User: The target is an LprI family lysozyme inhibitor from Massilia. Its helical surface mixes small alanines and exposed hydrophobic groups with charged side chains. How does a minibinder cover the greasy parts while accommodating the charges?

Target: MAVDRLQAVAAIEQCNQFSQFYIRECLKKLATGSAAVLKQAEARAAATIAGWDESPTYIKEAGLKLRAANASFVRDRQVQCAFASALTGGGAGNSHEIKRLACVADMNARRTFQLDRDTGKLVPE

Starting binder: SEEQKKLVKEIAEELIKEEAGDKLSPEDKMLVIPLAFIVYPNIQEEYGDDISKKELARLISNAAESAVKAFLQ

Predicted complex (target, then binder):
């Protein structure tokens, strides 16, 4: 793949580089892989909070809120991606799954970015 | 920007080489780079070009390392 064709785009467009026959399999792998990437980001966020230069009271509160936010994200991802899938209507049979998987990958990516960005502010330069 | 995309690609490829070596199948290698880039659209949406190279490298390195670890499991 040429460097100038490397795209910083949503998951569906990254998988469009393959034939349409394999788009669904590509998206399955991106959804699974991005979930694993997110799990690592959640672990990094927890570790950053645990080492935060702050009083134990605020460290414990942040850790509790992180766990609650992570659980809420899982529920929201399921609902939002079911909705995104529903918007494809009576399209071809694969269109619902393709849309759902792209939604999952994109939501995992945004959450990963948010966690690293926000907890990065806790680390001195 | 095209400069940012080049830096992101270089970081991802170097981490794949350092962390994975020849342990990944050709199929897995094709997917690690997209996963390493997966956060870049969000970085671009939030900051555009107004992000330091250091912060960009940090965010991408975190994602790329996580992607390699996911495929080596």
């Amino acid at each position: 793949m040429a460097v100038d064709r490397l795209q910083a785009v949503a998951a569906i467009e990254q998988c469009n580089q393959f034939s349409q026959f394999y788009i669904r399999e590509c998206l399955k792998k991106l959804a699974t892989g991005s979930a694993a990437v997110l799990k690592q980001a959640e672990a990094r966020a927890a570790a950053t909070i645990a080492g935060w230069d702050e009083s134990p009271t605020y460290i414990k509160e942040a850790g509790l809120k992180l766990r609650a936010a992570n659980a809420s994200f899982v529920r929201d991802r399921q609902v939002q991606c079911a909705f995104a899938s529903a918007l494809t209507g009576g399209g071809a049979g694969n269109s619902h799954e393709i849309k759902r998987l792209a939604c999952v990958a994109d939501m995992n990516a945004r959450r990963t970015f948010q966690l690293d960005r926000d907890t990065g502010k806790l680390v001195p330069e | 920007s095209e400069e940012q995309k080049k830096l992101v690609k270089e970081i991802a490829e170097e981490l794949i080489k350092e962390e994975a070596g020849d342990k990944l199948s050709p199929e897995d290698k094709m997917l690690v780079i997209p996963l390493a880039f997966i956060v870049y659209p969000n970085i671009q949406e939030e900051y555009g070009d107004d992000i330091s190279k250091k912060e960009l490298a940090r965010l991408i390195s975190n994602a790329a390392e996580s992607a390699v670890k996911a495929f080596l499991q």

Reply: Mainly with its second and third helices. All structures and binding effects here are computational judgments of a modelled interface, not measurements. Edited residues are the binder's, and their contact partners are the target's.

User: The first round puts glutamine in place of Glu45, which forms a salt bridge with Arg110. Would that improve our starting baseline?

Reply: No, it's predicted to be a lateral change. Gln45 only grazes Arg110, so the bridge seems dispensable.

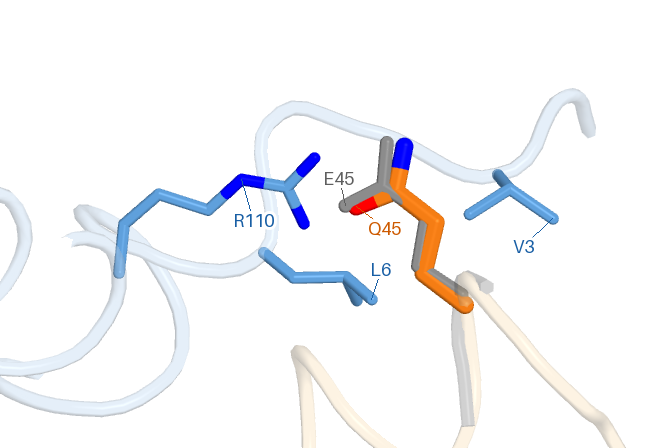
Glutamine in place of Glu45 near Arg110, with old side chains gray, new ones orange and target residues blue. These views use one predicted model apiece and draw its polar contacts as dashes; a bond that most other predictions lack is treated as absent in the text.

User: Asn42 hydrogen-bonds to Arg110 and touches Phe113. If we introduce phenylalanine, should we expect improvement?

Reply: Yes, improvement is expected, and this becomes the baseline. Phe42 gives up the hydrogen bond but contacts Ala10, Asp106, Ala109, Arg110 and Phe113. The ring probably fills space that asparagine leaves open, burying more surface.

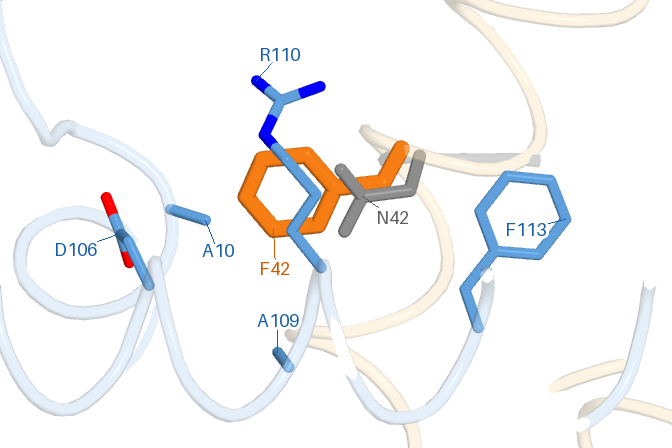
Phenylalanine in place of Asn42, among Ala10, Asp106, Ala109, Arg110 and Phe113.

User: Take histidine in place of Phe37, which rests on Gln14, and aspartate in place of Ala63, which brushes Val37. Is affinity gained or lost?

Reply: Predicted affinity falls sharply. The model finds no reliable binding arrangement. Both edits make nonpolar positions more polar, but neither can be singled out.

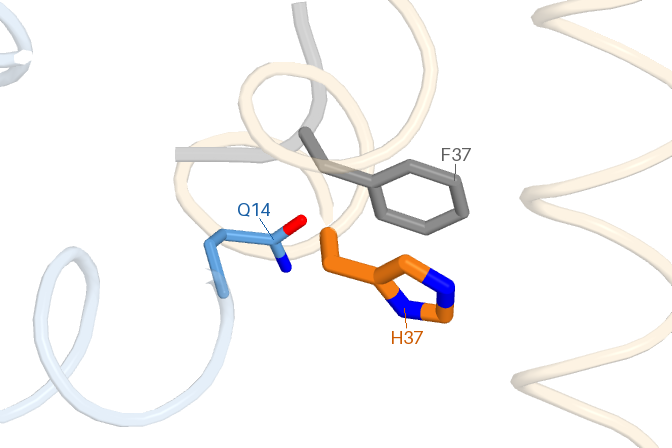
Histidine in place of Phe37 near Gln14, overlaid on the baseline's pose.

User: Leu59 lies against Phe113 and Asp116. What's the effect of methionine there?

Reply: Negative, by prediction. Met59 keeps Phe113 but trades Asp116 for Arg117. A branched side chain may fit here more snugly than a long, flexible one.

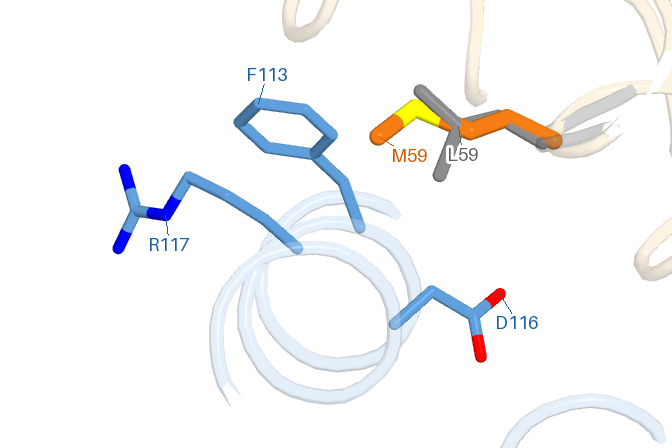
Methionine in place of Leu59, beside Phe113, Asp116 and Arg117.

User: Ile38 contacts Ala10, Ala11, Gln14, Ala105 and Ala109, while Lys69 skims Gln40. Do methionine in place of Ile38 and glutamine in place of Lys69 strengthen or weaken the complex?

Reply: They do neither in the model. Met38 exchanges Ala10 and Gln14 for Leu30, and Gln69 stays peripheral. The alanine patch apparently accepts another sizeable hydrophobic group.

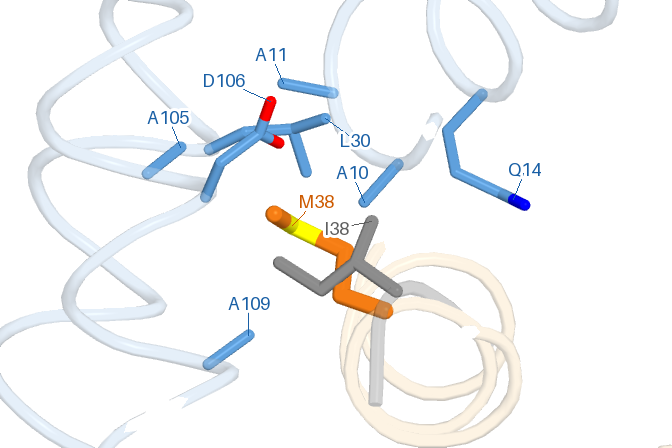
Methionine in place of Ile38, near Ala11, Leu30, Ala105 and Ala109.

User: I'm worried that threonine in place of Lys69, at the fringe by Gln40, might wreck binding. Should I be?

Reply: No, it seems to leave predicted binding alone. Thr69 hardly meets Gln40 either, so this position probably contributes little.

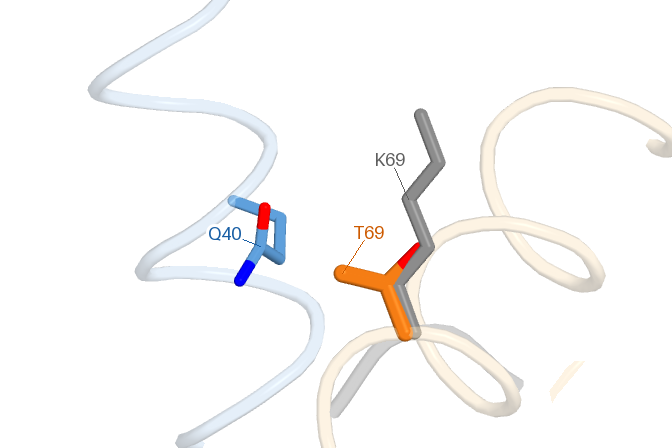
Threonine in place of Lys69, near Gln40.

User: Pro34 sits against Gln14, and Phe42 spans Ala10 to Phe113. Would asparagine in place of Pro34 with leucine in place of Phe42 beat the baseline?

Reply: No, it's a large predicted setback. Asn34 makes only glancing contacts, and Leu42 reaches Gln7 but loses Ala10 and Asp106. Leucine may cover the site less well than a ring, though either edit could be responsible.

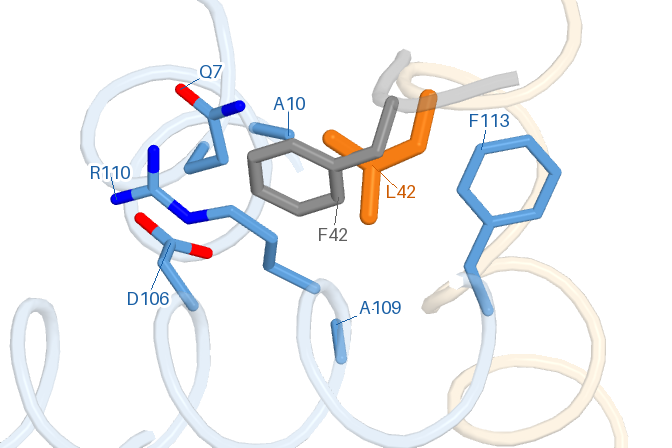
Leucine in place of Phe42, with Gln7, Ala10, Asp106, Ala109, Arg110 and Phe113.

User: Should we expect improvement from arginine in place of Glu45, Arg110's partner, plus methionine in place of Ala67, which just reaches Val37?

Reply: No, expect a decline. Arg45 contacts Val3 instead of Arg110. Met67 meets Gly33 and Val37, while the binder's Leu35 loses Leu30 and Gly33. Charge repulsion or crowding could explain it.

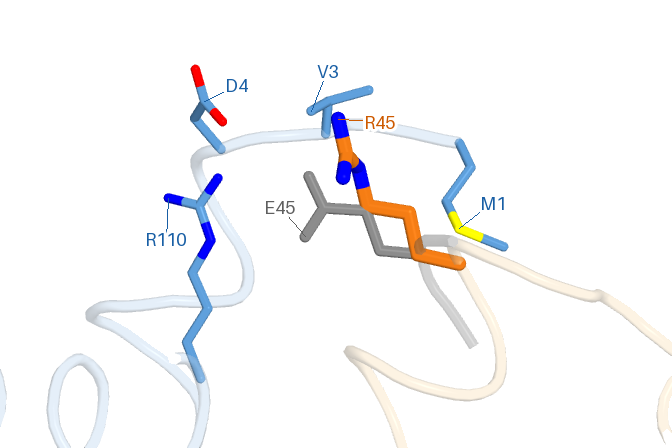
Arginine in place of Glu45, with Val3 and Arg110.

User: Asn62 touches Arg44 and Asp116. Tell me whether leucine there gains or loses affinity.

Reply: Neither; computed affinity is about the same. Leu62 keeps both neighbors, suggesting that a polar group isn't required.

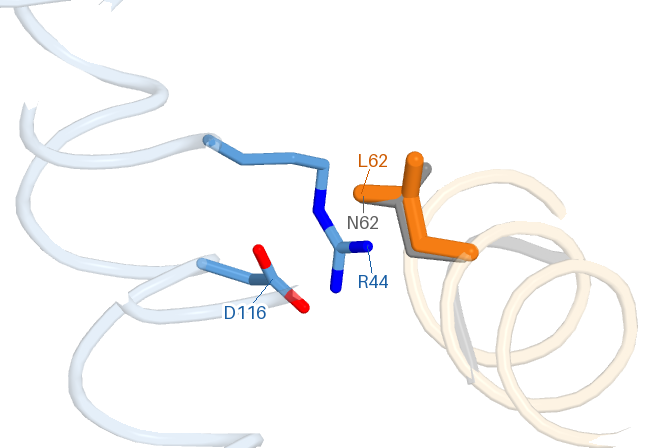
Leucine in place of Asn62, beside Arg44 and Asp116.

User: What's the effect of glutamate in place of Phe42, whose contacts include Ala109 and Arg110?

Reply: Negative, the model says. Glu42 forms a salt bridge with Arg110 and keeps Phe113, but loses Ala10, Asp106 and Ala109. The charge pair apparently cannot repay the lost packing.

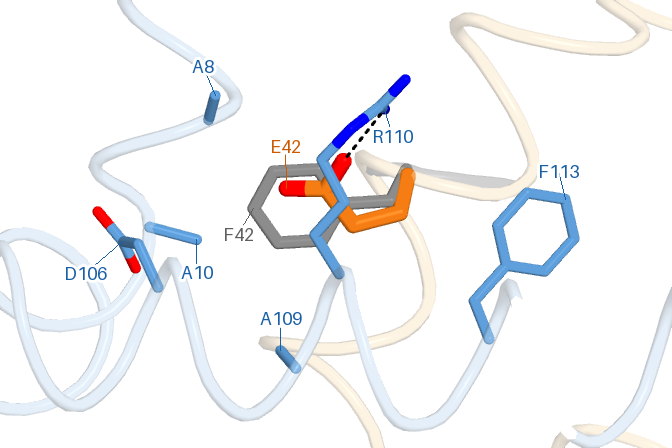
Glutamate in place of Phe42, with Ala10, Asp106, Ala109, Arg110 and Phe113.

User: Does aspartate in place of Asn62, next to Arg44 and Asp116, strengthen or weaken the complex?

Reply: It weakens the modelled complex greatly. Asp62 still touches Arg44 but brings negative charge close to Asp116, and the binder's Arg58 loses its hydrogen bond to that residue's backbone. Since asparagine and leucine both work, repulsion is the likely cause.

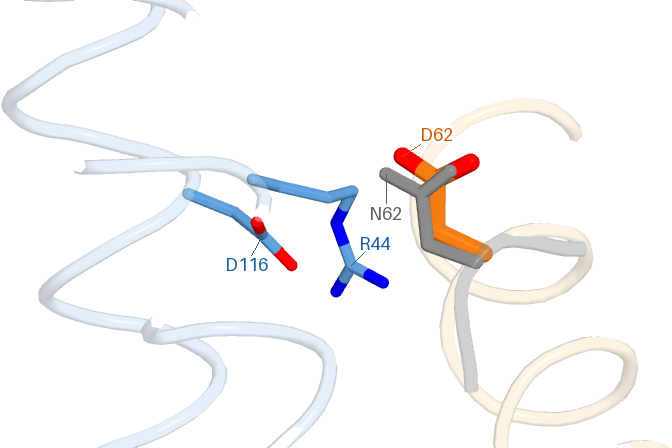
Aspartate in place of Asn62, beside Arg44 and Asp116.

User: Ala67 scarcely reaches Val37. Should I worry about isoleucine there?

Reply: Yes, binding is predicted to worsen severely. Ile67 presses on Val37, but the binder's Leu35 loses Ser34, and its Ile38 loses Ala10 and Ala11. The added bulk may displace the second helix, which would also fit the methionine result.

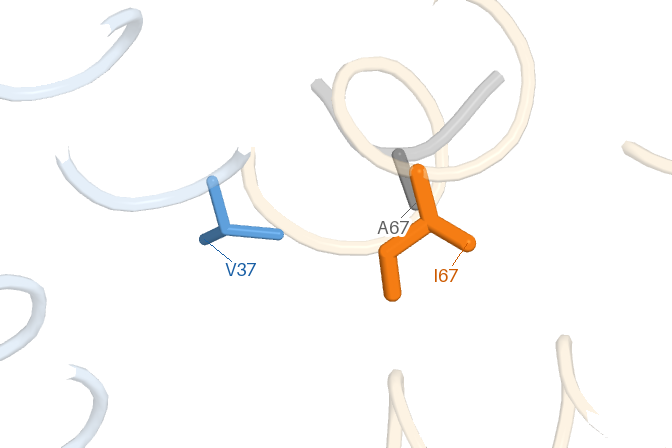
Isoleucine in place of Ala67, beside Val37.

User: Pro41 touches Ala10, and Leu59 touches Phe113 and Asp116. Would tyrosine in place of Pro41 with isoleucine in place of Leu59 be an upgrade?

Reply: No, the prediction is a sideways move. Tyr41 adds Val9, without evident benefit. Ile59 keeps both of leucine's partners, consistent with branching suiting that spot.

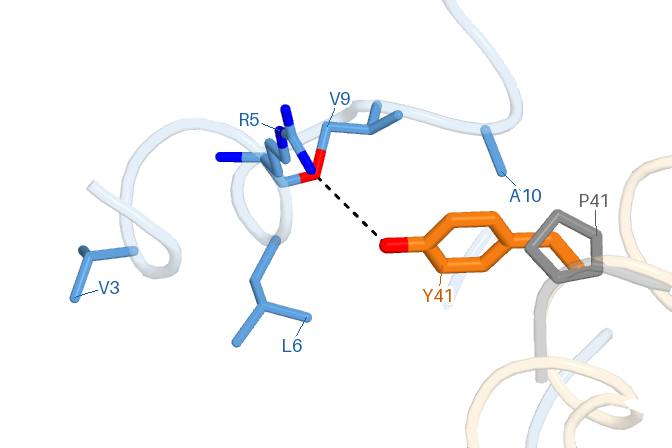
Tyrosine in place of Pro41, near Val9 and Ala10.

User: Suppose we introduce serine in place of Ile38, on the alanine patch, and aspartate in place of Asn62, by Arg44 and Asp116. Should the binder improve?

Reply: No, expect a steep decline. Ser38 only brushes Gln14 and Ala109, and Asp62 again faces Asp116. Aspartate alone does comparable harm, so the cost of uncovering the patch is unknown.

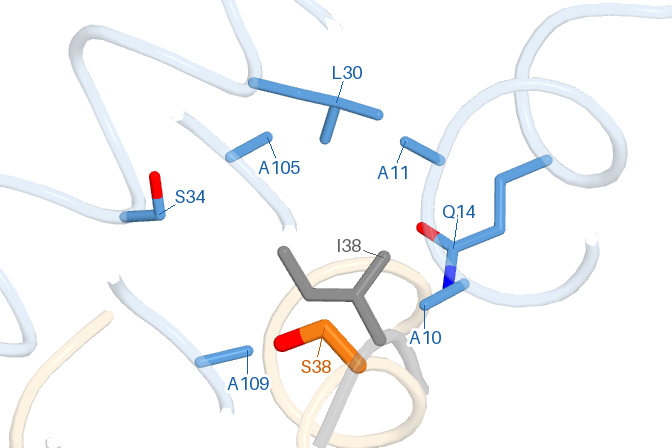
Serine in place of Ile38, near Ala10, Ala11, Gln14, Ala105 and Ala109.

User: Ile43 leans on Phe113, and Arg58 hydrogen-bonds to Asp116's backbone. With threonine in place of Ile43 and serine in place of Arg58, does affinity rise or fall?

Reply: Predicted affinity drops a long way. Thr43 still meets Phe113, but Ser58 has no lasting target contact. The missing hydrogen bond may matter, as may threonine's smaller nonpolar surface.

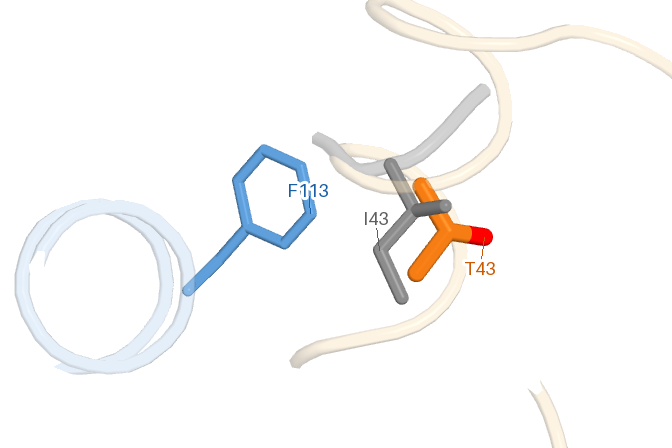
Threonine in place of Ile43, beside Phe113.

User: What's the effect of histidine in place of Arg58 with methionine in place of Leu59? Both originals contact Asp116, and the leucine also meets Phe113.

Reply: Strongly negative, as modelled. His58 finds no stable partner, and Met59 retains only Phe113. This fares worse than methionine alone, suggesting that arginine's reach to the backbone matters.

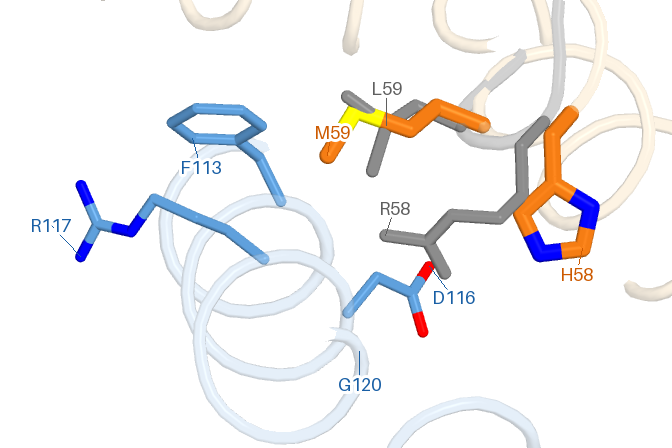
Histidine in place of Arg58 and methionine in place of Leu59, with Phe113, Asp116, Arg117 and Gly120.

User: Pro34 rests on Gln14 and Pro41 on Ala10. Do serine in place of Pro34 and alanine in place of Pro41 strengthen or weaken the complex?

Reply: They strengthen it in the prediction, and both enter the baseline. Ser34 hydrogen-bonds to Gln14, Ala41 lightly touches Ala10, and the binder's Glu27 gains a hydrogen bond to Tyr22. Removing prolines may also steady the helix, since proline lacks a backbone NH. The credit belongs to the pair.

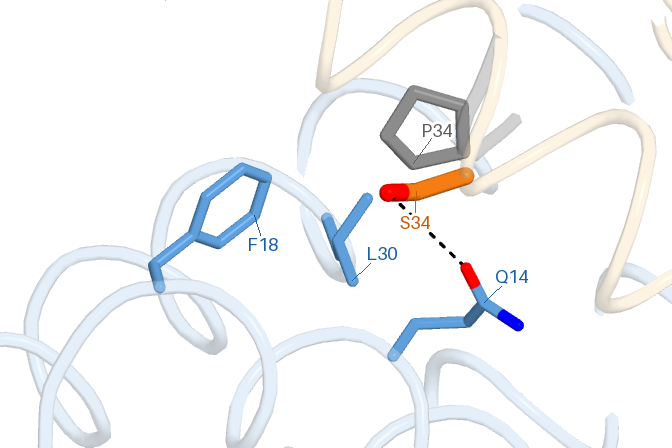
Serine in place of Pro34, with Gln14, Phe18 and Leu30.

User: Ile43 contacts Phe113, and Glu45 pairs with Arg110. Might leucine in place of Ile43 with methionine in place of Glu45 wreck binding?

Reply: No, predicted binding hardly moves, so the baseline stays. Leu43 keeps Phe113, and Met45 lies against Val3. Again, the salt bridge looks optional.

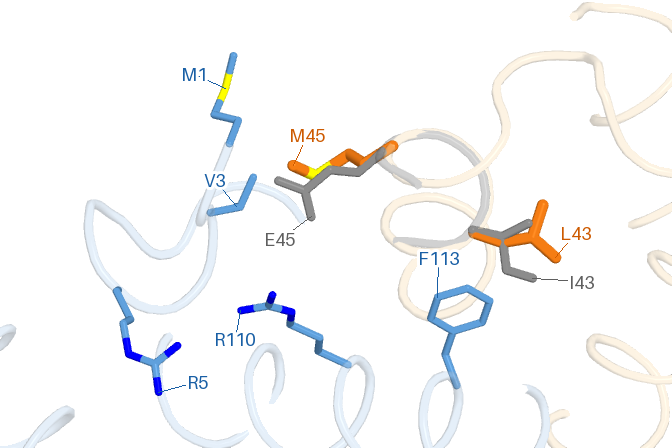
Leucine in place of Ile43 and methionine in place of Glu45, with Val3, Arg110 and Phe113.

User: Which design comes out best?

Reply: The one carrying Ser34, Ala41 and Phe42. It is predicted to bind far better than the starting design, with a confidently modelled interface.

Final binder: SEEQKKLVKEIAEELIKEEAGDKLSPEDKMLVISLAFIVYAFIQEEYGDDISKKELARLISNAAESAVKAFLQ

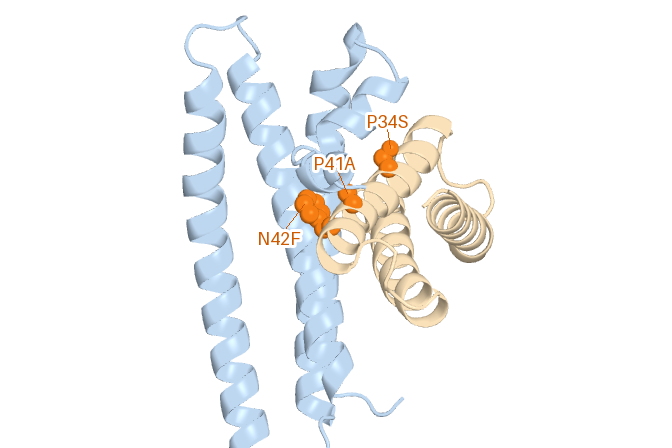
The final complex, with the target pale blue, the binder pale orange and side chains changed from the start as orange spheres.

User: So what does this target want from a binder?

Reply: The predictions favor a hydrophobic core on the second helix: an aromatic ring at binder position 42 against Asp106, Ala109 and Arg110, and isoleucine or methionine at 38 over the alanine patch. Branched hydrophobic residues suit 43 and 59, beside Phe113. Around that core, they favor arginine at 58 reaching Asp116's backbone, and serine at 34 bonding to Gln14, together with alanine at 41.

Positions 45 and 69 tolerate the uncharged replacements tried, and 62 accepts asparagine or leucine. The predictions argue against negative charge at 62 near Asp116, bulk at 67 against Val37, methionine at 59, and trading the ring at 42 for a salt bridge.